Antibody Fv variants against a bacterial Holliday junction resolvase

The target is a bacterial Holliday junction resolvase: MGKMQRDKGARGERQLAEKLSKLLGVEAYRSCQYAGKEGAGDVLGVPGIHVESKYTERLNLYAAMDQAEEDCGKEIPVVFHRKNLRQWVAIVNLDQLVELARAIVEIVDD

The starting Fv, with its heavy chain (HC) and light chain (LC) each numbered sequentially, is: VH: EVQLQQSGTVLARPGASVKMSCEASGYKVRRHIIHWVKQRPGQGLEWIGAILILSGKTSYIQKFKGKAKLTAVTSTTSVYMELSSLTNEDSAVYYCTLLEKGTGKAYWGQGTLVTVSA VL: EIVLTQSPVTLSVTPGDSVSLSCRASRDVDDSVHWFQQTSHESPRLLIKYASTLASGIPSRFSGSGSGTDFTLSINSVETEDFGMYFCQQREYLPLTFGGGTKLEIK

Backbone model:
């Protein structure tokens, strides 16, 4: 069911981009696959944060984090995960929690 | 209200480089993306690329990679585009624009005319 | 990169005619197509957002429809100020892309 999983992942990316845009007041966009390698981040436009989107019933958590870290460059790698009937969760390396908090504050600060 | 103020007309020779500016002002503009659009006389609109003001992260369409370079100064919310190795094909009006995804509102600068001639 | 193909390239009409302009995306962009009007040397003006939502201040003679890959801008009873260029833009994916434009001109 590769097509079904890819379609679900694509719908997840659209949903995540919408939620992040609303939550943070930014313009978050889905990444075009031909615009770069698969590892260019699944959702672009969140300053300082490399977004990796995983909408799947079974997450290989550390493989997903390894991919995000490999692709993030100077940004903070964050994996956003959802499965059916659950809310999105954000997964970040513990050593970067404070850095992530500061990045979020800088985006939303009044 | 968001406003985008662009720098003035540029006259340049082939092979030169030019740098133009887009100064953004308004409520919480620092967290937004500035997009750049090219329009040659009597022609359509071409998206060049975009820059996140707060982080300086850029994205370009393939045609403009190596041609255009975007930079930002977060403290003044100013964005710059440098065009290199100019040819006659680079003669155009260049717009900066801010597109609010949630509201669908679009804000456009007034445009910068670049004329490349021998 | 997502290609948007607009047709026709040029549309010649008399004021009062009703017209439809087409925009076809090279792949599914959901409803993330906007339509812009450019009737002078000024910056483009947003007409339709998200395929079908009329932008603020735009006359109700403009409307939009479509989703996925096929999108239409309709003008009911063209007025003299409507002549000019019309562009579609997809905003689902970076890089953003525009269609090549449709010129609406007086017959």
């Amino acid at each position: 069911m590769g097509k079904m999983q890819r379609d679900k992942g694509a719908r997840g990316e659209r949903q995540l981009a919408e939620k992040l845009s609303k939550l943070l007041g930014v313009e978050a966009y889905r990444s075009c696959q031909y615009a770069g390698k698969e590892g260019a981040g699944d959702v672009l436009g969140v300053p300082g944060i490399h977004v990796e989107s995983k909408y799947t019933e079974r997450l290989n958590l550390y493989a997903a984090m390894d991919q995000a870290e490999e692709d993030c460059g100077k940004e903070i790698p964050v994996v956003f995960h959802r499965k059916n009937l659950r809310q999105w969760v954000a997964i970040v390396n513990l050593d970067q929690l404070v850095e992530l908090a500061r990045a979020i504050v800088e985006i939303v600060d009044d | 209200e968001v406003q985008l103020q662009q720098s003035g007309t540029v006259l340049a020779r082939p092979g030169a480089s030019v740098k133009m500016s887009c100064e953004a002002s308004g409520y919480k503009v620092r967290r937004h993306i500035i997009h750049w659009v090219k329009q040659r006389p009597g022609q359509g609109l071409e998206w060049i690329g975009a820059i996140l003001i707060l982080s300086g992260k850029t994205s370009y369409i393939q045609k403009f990679k190596g041609k255009a370079k975007l930079t930002a100064v977060t403290s003044t919310t100013s964005v710059y585009m440098e065009l290199s190795s100019l040819t006659n094909e680079d003669s155009a009006v260049y717009y900066c624009t801010l597109l609010e995804k949630g509201t669908g509102k679009a804000y456009w600068g007034q445009g910068t005319l670049v004329t490349v001639s021998a | 990169e997502i290609v948007l193909t607009q047709s026709p390239v040029t549309l010649s009409v008399t004021p009062g005619d009703s017209v439809s302009l087409s925009c076809r995306a090279s792949r599914d962009v959901d409803d993330s197509v906007h339509w812009f009007q450019q009737t002078s040397h000024e910056s483009p003006r947003l007409l339709i957002k998200y395929a079908s939502t009329l932008a603020s201040g735009i006359p109700s003679r403009f409307s939009g429809s479509g989703s996925g890959t096929d999108f239409t801008l309709s003008i009911n009873s063209v007025e003299t100020e409507d002549f000019g260029m019309y562009f579609c833009q997809q905003r689902e994916y970076l890089p953003l892309t525009f269609g090549g434009g449709t010129k609406l001109e007086i017959k």

All structures and binding effects here are model predictions, and experiments could show something different.

Under LC R27L and LC L96Q, the predicted affinity moves downward. LC Arg27 only grazes the target's Cys32, and leucine there makes no lasting contact. In CDR-L3, LC Leu96 packs against the target's Tyr29, which the polar glutamine hardly reaches. HC His35 also leaves that ring, and LC Arg91 loses its salt bridge to target Glu27. Poorer cover for Tyr29 is a plausible cause, though the swaps are not separated. The starting design remains the baseline.

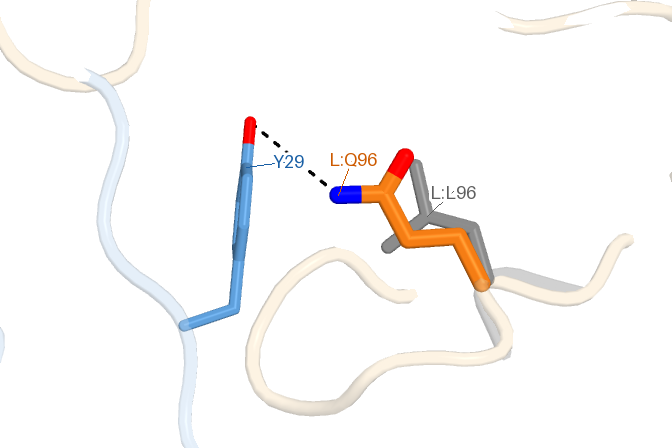
LC L96Q beside target Tyr29, with the old side chain in gray, the new one in orange and the target in blue. In every panel, a dashed line is a polar contact in that particular model; a bond that most other predictions lack is treated as absent in the text.

The predicted affinity of the HC H32R and LC L96F variant, set against the baseline, comes out far ahead. In CDR-H1, HC His32 only brushes target Gly25 and Glu27, whereas the longer, positively charged arginine forms a salt bridge with Glu27. LC Phe96 keeps the packing on target Tyr29, and HC Lys101 joins it. The HC His35 and LC Arg91 contacts disappear here too, so a design can improve without them. The new charge pair and the aromatic packing may both help, and both swaps enter the baseline.

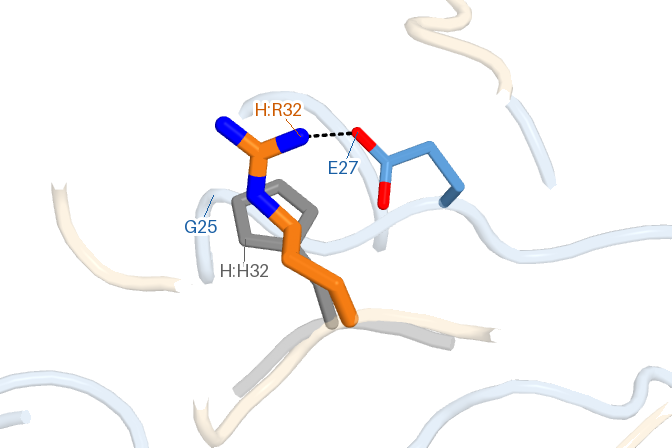
HC H32R with target Gly25 and Glu27.

Should the binder carry HC R32M and HC L54Y, its affinity is expected to fall steeply. Methionine cannot replace the salt bridge from HC Arg32 to target Glu27. Tyrosine adds bulk where HC Leu54, in CDR-H2, rests on target Pro47, Glu106 and Ile107. The variant has no reliable modelled placement, so its contacts are unknown and either swap could be responsible.

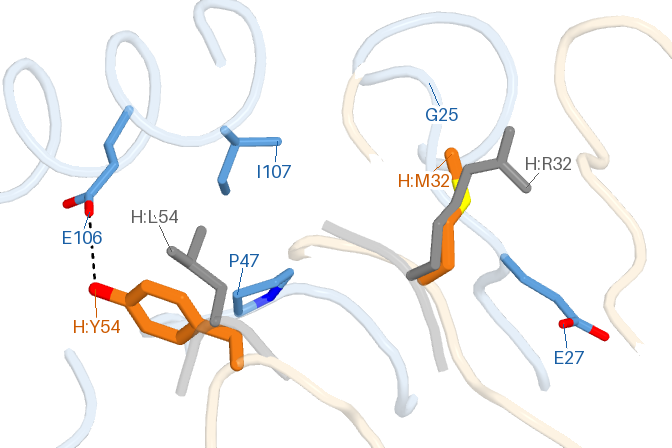
HC L54Y and HC R32M with target Gly25, Glu27, Pro47, Glu106 and Ile107.

With HC L54I and LC E92R, the computed affinity moves sharply downward, and the binding geometry becomes uncertain. Isoleucine keeps the hydrophobic character of HC Leu54 but branches closer to the backbone. The more drastic change is in CDR-L3, where LC Glu92 forms salt bridges with target Arg14 and Arg30. An arginine there would probably be repelled by both.

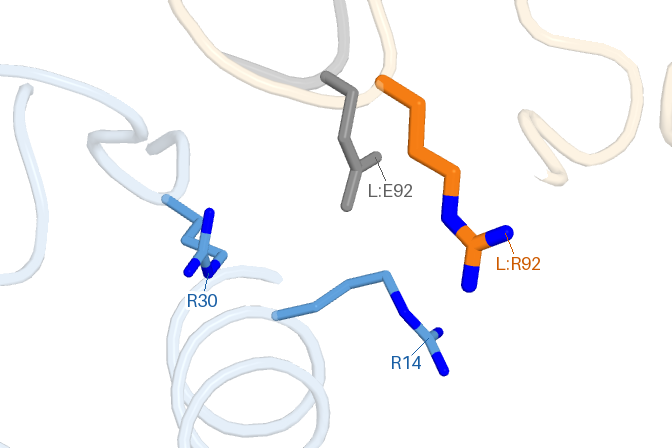
LC E92R with target Arg14 and Arg30.

The modelled affinity of the HC I33V and LC D30G variant comes out far behind the baseline. HC Ile33 packs on target Glu27 and Tyr29, while the shorter valine only skims Glu27 and Gly45. Glycine removes the salt bridge from LC Asp30, in CDR-L1, to target Arg14, and LC Asp31 loses its bridge to that arginine too. HC Lys57 gains a contact with target Leu44, but HC Leu54 slips off target Ile107 and LC Ile2 off target Cys32. Both trimmed side chains appear to give up useful interactions.

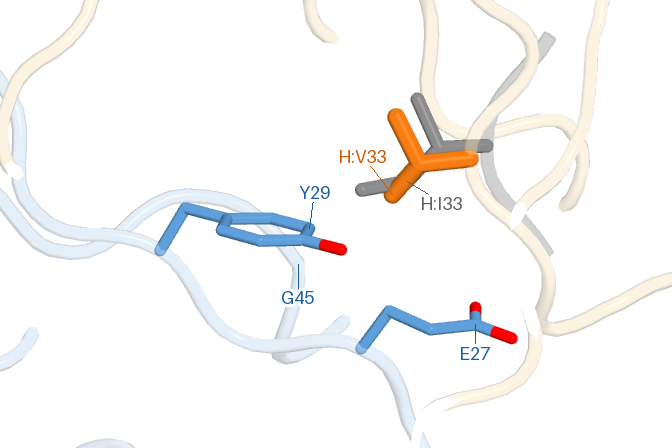
HC I33V with target Glu27, Tyr29 and Gly45.

Should the binder carry HC R31S and LC F96Y, its predicted affinity drops a long way. HC Arg31 hydrogen-bonds to the backbone of target Leu24 and Gly25 and lies against Gly25 and Val26, a reach that serine lacks. Tyrosine adds a hydroxyl to the LC Phe96 ring where it meets target Tyr29. No dependable complex emerges to show which matters more.

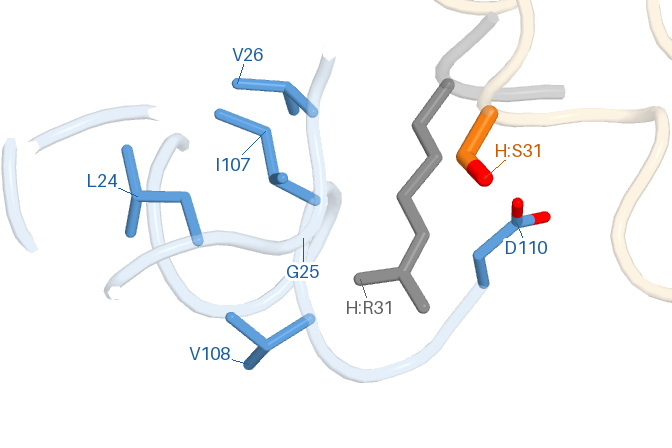
HC R31S, laid onto the earlier design's pose, with target Leu24, Gly25, Val26, Ile107, Val108 and Asp110.

Under HC R31Y and LC E92Q, the expected affinity moves far downward, with no trustworthy pose. Tyrosine is large, but lacks the flexibility and multiple hydrogen-bond donors that HC Arg31 offers the target backbone. Glutamine keeps the shape of LC Glu92 while removing the charge that pairs with target Arg14 and Arg30. Size alone may not be enough at these positions.

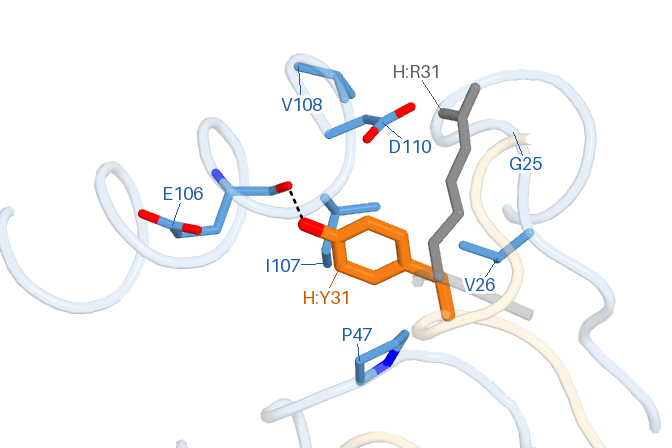
HC R31Y with target Gly25, Val26, Pro47, Glu106, Ile107, Val108 and Asp110.

Set against the baseline, the HC K101F and LC D30L variant comes out far behind in predicted affinity. HC Lys101, in CDR-H3, lies along target Glu27 and Tyr29 and hydrogen-bonds to the backbone of Ala28. A phenylalanine side chain cannot donate that bond, and leucine cannot replace the salt bridge from LC Asp30 to target Arg14. The pose is unresolved, but both sites seem to favor polar partners.

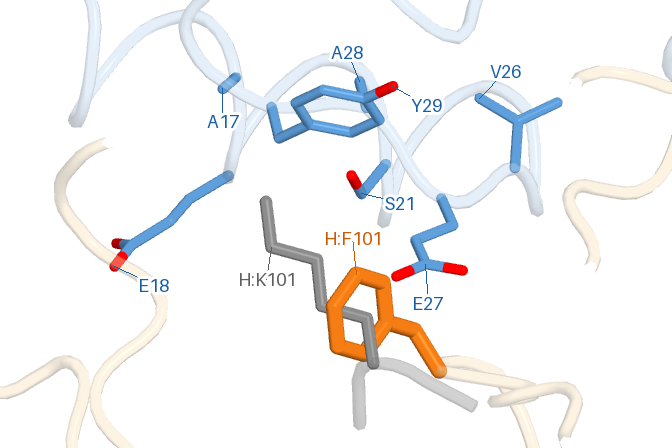
HC K101F with target Ala17, Glu18, Ser21, Val26, Glu27, Ala28 and Tyr29.

Should the binder carry HC K28R and LC F96Y, its computed affinity falls heavily. HC Lys28 rests against target Asp110, and arginine preserves its charge, while LC Tyr96 preserves the ring facing target Tyr29. The earlier contacts do not explain why such mild swaps leave the complex so uncertain. F96Y has now appeared in two large losses, which casts suspicion on the hydroxyl without isolating it.

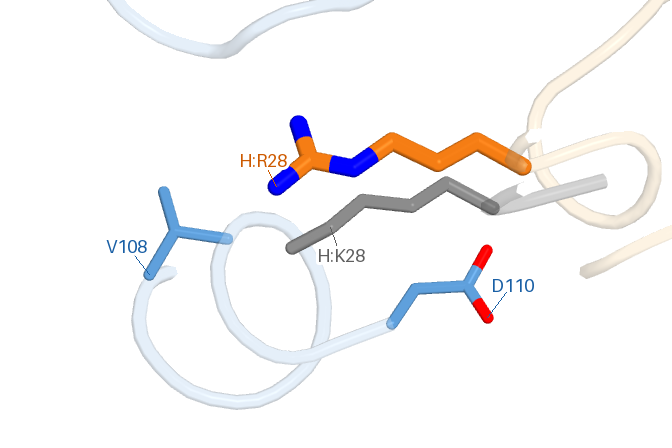
HC K28R with target Val108 and Asp110.

With HC R30N and HC R32Y, the modelled affinity moves steeply downward. In the baseline, HC Arg30 pairs with target Glu106 and HC Arg32 with target Glu27. Neither neutral replacement can form a salt bridge, and the variant finds no convincing placement. CDR-H1 probably benefits from positive charge facing these acids.

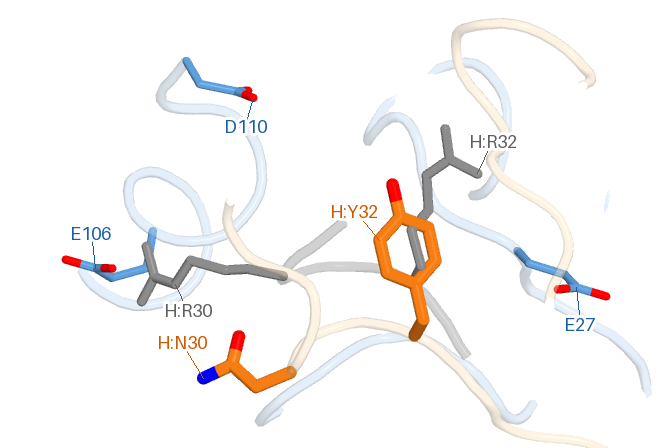
HC R30N and HC R32Y with target Glu27, Glu106 and Asp110.

The predicted affinity of the LC Y93W and LC L94E variant comes out well behind the baseline, and its pose is unreliable. LC Tyr93 hydrogen-bonds to target Arg30 and packs on Arg30 and Cys32. LC Leu94 sits against target Tyr29 and Leu44 while its backbone pairs with those of Arg30 and Cys32. Tryptophan is bulkier and lacks the hydroxyl, and glutamate brings charge to a hydrophobic contact. Either could disturb this close fit.

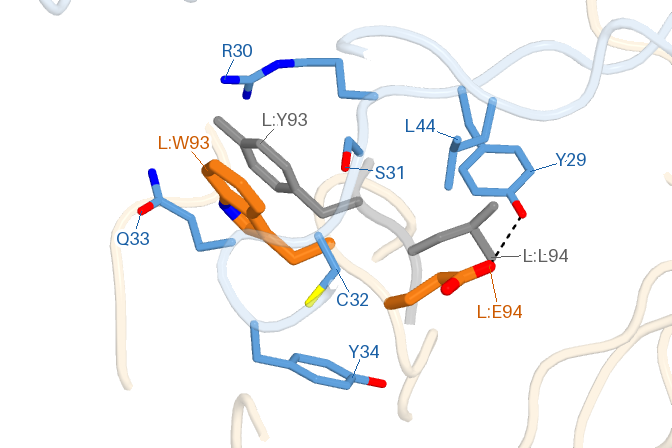
LC L94E and LC Y93W with the target's Tyr29 to Tyr34 stretch and Leu44.

Should the binder carry HC I33Y and HC E100F, its affinity is predicted to fall sharply. HC Ile33 packs on target Glu27 and Tyr29, whereas HC Glu100 in CDR-H3 has only a marginal contact with Glu27. Two aromatic rings arrive near the same target loop, and a charge is removed. Without a credible pose, the contacts cannot say which change does the harm.

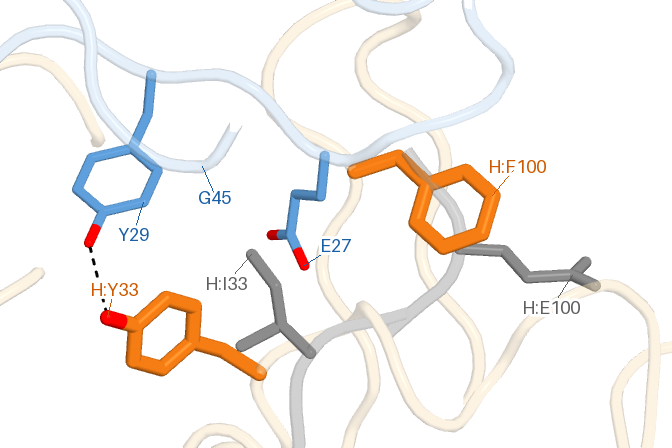
HC I33Y and HC E100F with target Glu27, Tyr29 and Gly45.

Under HC R32S and HC S55R, the expected affinity moves far downward, and no pose is well supported. Serine gives up the HC Arg32 salt bridge to target Glu27, as methionine and tyrosine did. In CDR-H2, the small HC Ser55 sits against target Pro47, where arginine may be too large. The net charge is unchanged, suggesting that placement matters more than the total.

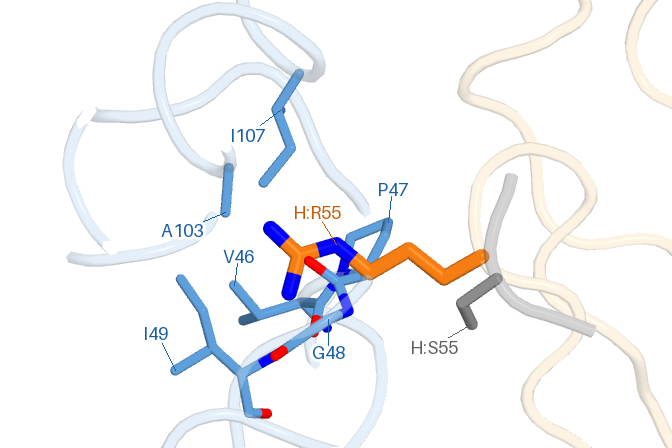
HC S55R, laid onto the earlier design's pose, with target Val46, Pro47, Gly48, Ile49, Ala103 and Ile107.

The computed affinity of the HC I33Y and LC R27L variant, set against the baseline, comes out ahead. HC Tyr33 gives up the isoleucine's packing on target Glu27 but keeps Tyr29, and it both packs on target Gly45 and hydrogen-bonds to its backbone. LC Leu27 again makes no lasting contact, while LC Glu92 gains a backbone hydrogen bond with target Arg30. The contacts point to the tyrosine, although it is never tested alone. Each swap appeared earlier in a losing pair, which suggests that HC E100F and LC L96Q were the liabilities in those settings. I33Y and R27L both join the baseline.

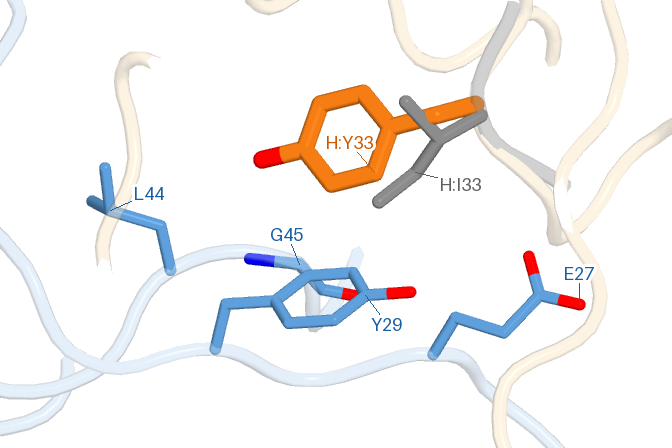
HC I33Y with target Glu27, Tyr29, Leu44 and Gly45.

Should the binder carry HC L52R and HC L54F, its modelled affinity falls a long way. HC Leu52 covers target Gly45 and Pro47, and HC Leu54 covers target Pro47, Glu106 and Ile107. A charged arginine and a rigid ring may fit this largely nonpolar surface poorly, though the predicted complex is too uncertain to confirm it.

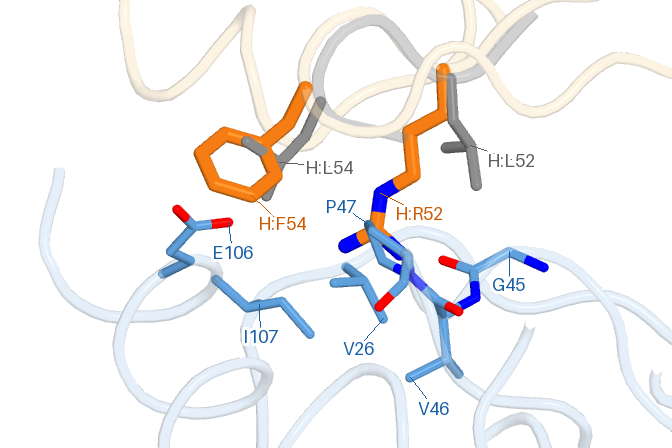
HC L52R and HC L54F, laid onto the earlier design's pose, with target Val26, Gly45, Val46, Pro47, Glu106 and Ile107.

With HC Y33K and HC S55K, the predicted affinity moves sharply downward, leaving no dependable pose. Lysine removes the ring with which HC Tyr33 spans target Tyr29 and Gly45. The other lysine replaces HC Ser55 beside target Pro47, where arginine also featured in a large loss. Long cationic side chains seem ill suited to this patch.

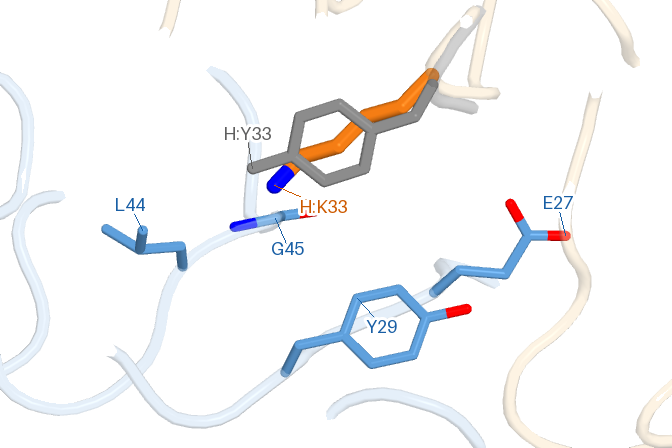
HC Y33K, laid onto the earlier design's pose, with target Glu27, Tyr29, Leu44 and Gly45.

The expected affinity of the HC L54Y and LC D30R variant comes out far behind the baseline, and its placement is unclear. Tyrosine again replaces HC Leu54 against target Pro47, Glu106 and Ile107. Arginine in place of LC Asp30 turns an attraction to target Arg14 into likely repulsion. Every replacement at either position has accompanied a large loss, always alongside a second swap.

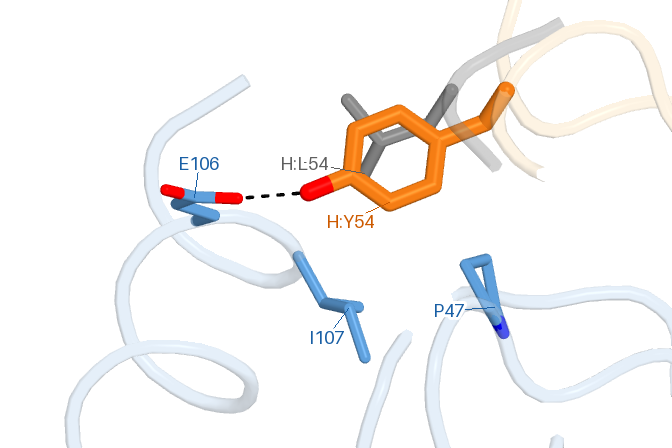
HC L54Y with target Pro47, Glu106 and Ile107.

Should the binder carry LC R91G and LC L94F, its predicted affinity falls. LC Gly91, like the arginine it replaces, only grazes target Tyr29. LC Phe94 keeps the leucine's packing on target Tyr29 and Leu44 and its backbone bonds to Arg30 and Cys32. HC Leu99 gains a backbone hydrogen bond to target Tyr29, but LC Glu92 loses its own to target Arg30. These small shifts explain little, though glycine may loosen CDR-L3. The baseline stands.

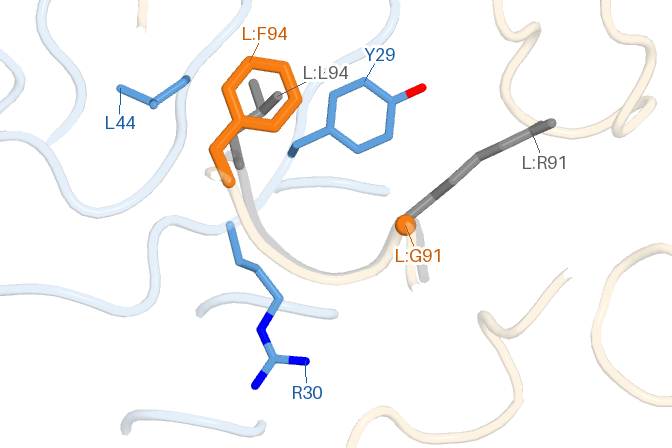
LC L94F and LC R91G with target Tyr29, Arg30 and Leu44.

The best design carries HC H32R, HC I33Y, LC R27L and LC L96F. It has a confidently modelled interface and is predicted to bind far better than the start: VH: EVQLQQSGTVLARPGASVKMSCEASGYKVRRRYIHWVKQRPGQGLEWIGAILILSGKTSYIQKFKGKAKLTAVTSTTSVYMELSSLTNEDSAVYYCTLLEKGTGKAYWGQGTLVTVSA VL: EIVLTQSPVTLSVTPGDSVSLSCRASLDVDDSVHWFQQTSHESPRLLIKYASTLASGIPSRFSGSGSGTDFTLSINSVETEDFGMYFCQQREYLPFTFGGGTKLEIK

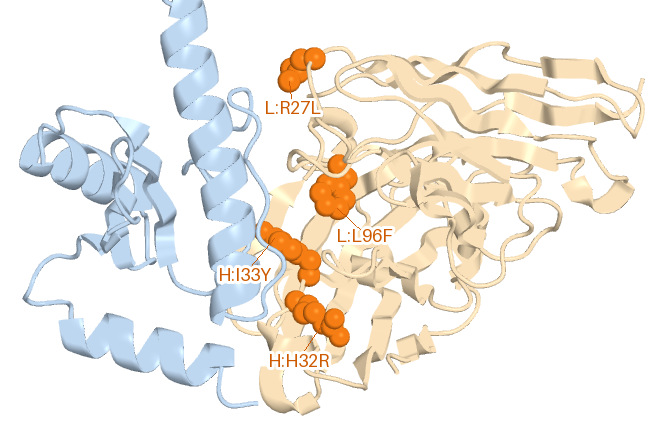
The final complex, with the target in pale blue, the binder in pale orange and the side chains that differ from the start as orange spheres.

The predictions favor a binder built around the target loop from Gly25 to Cys32. Target Glu27 wants a positive partner, supplied by HC Arg32, while the long donors HC Arg31 and HC Lys101 reach the nearby backbone. Target Tyr29 is best surrounded by HC Tyr33, HC Lys101, LC Leu94 and LC Phe96, with the tyrosine also bonding to target Gly45. Target Arg14 and Arg30 call for acids at LC Asp30 and LC Glu92, supported by LC Tyr93 and backbone pairing along CDR-L3. Around target Pro47, the favored side chains are HC Leu52, HC Leu54 and a small HC Ser55, with HC Lys57 pairing with target Glu75 nearby.

The predictions disfavor neutralizing or reversing these charge pairs, crowding target Pro47 with rings or long cations, and putting polar side chains at LC positions 94 and 96. Since every variant carries two swaps, these preferences for single positions remain inferences.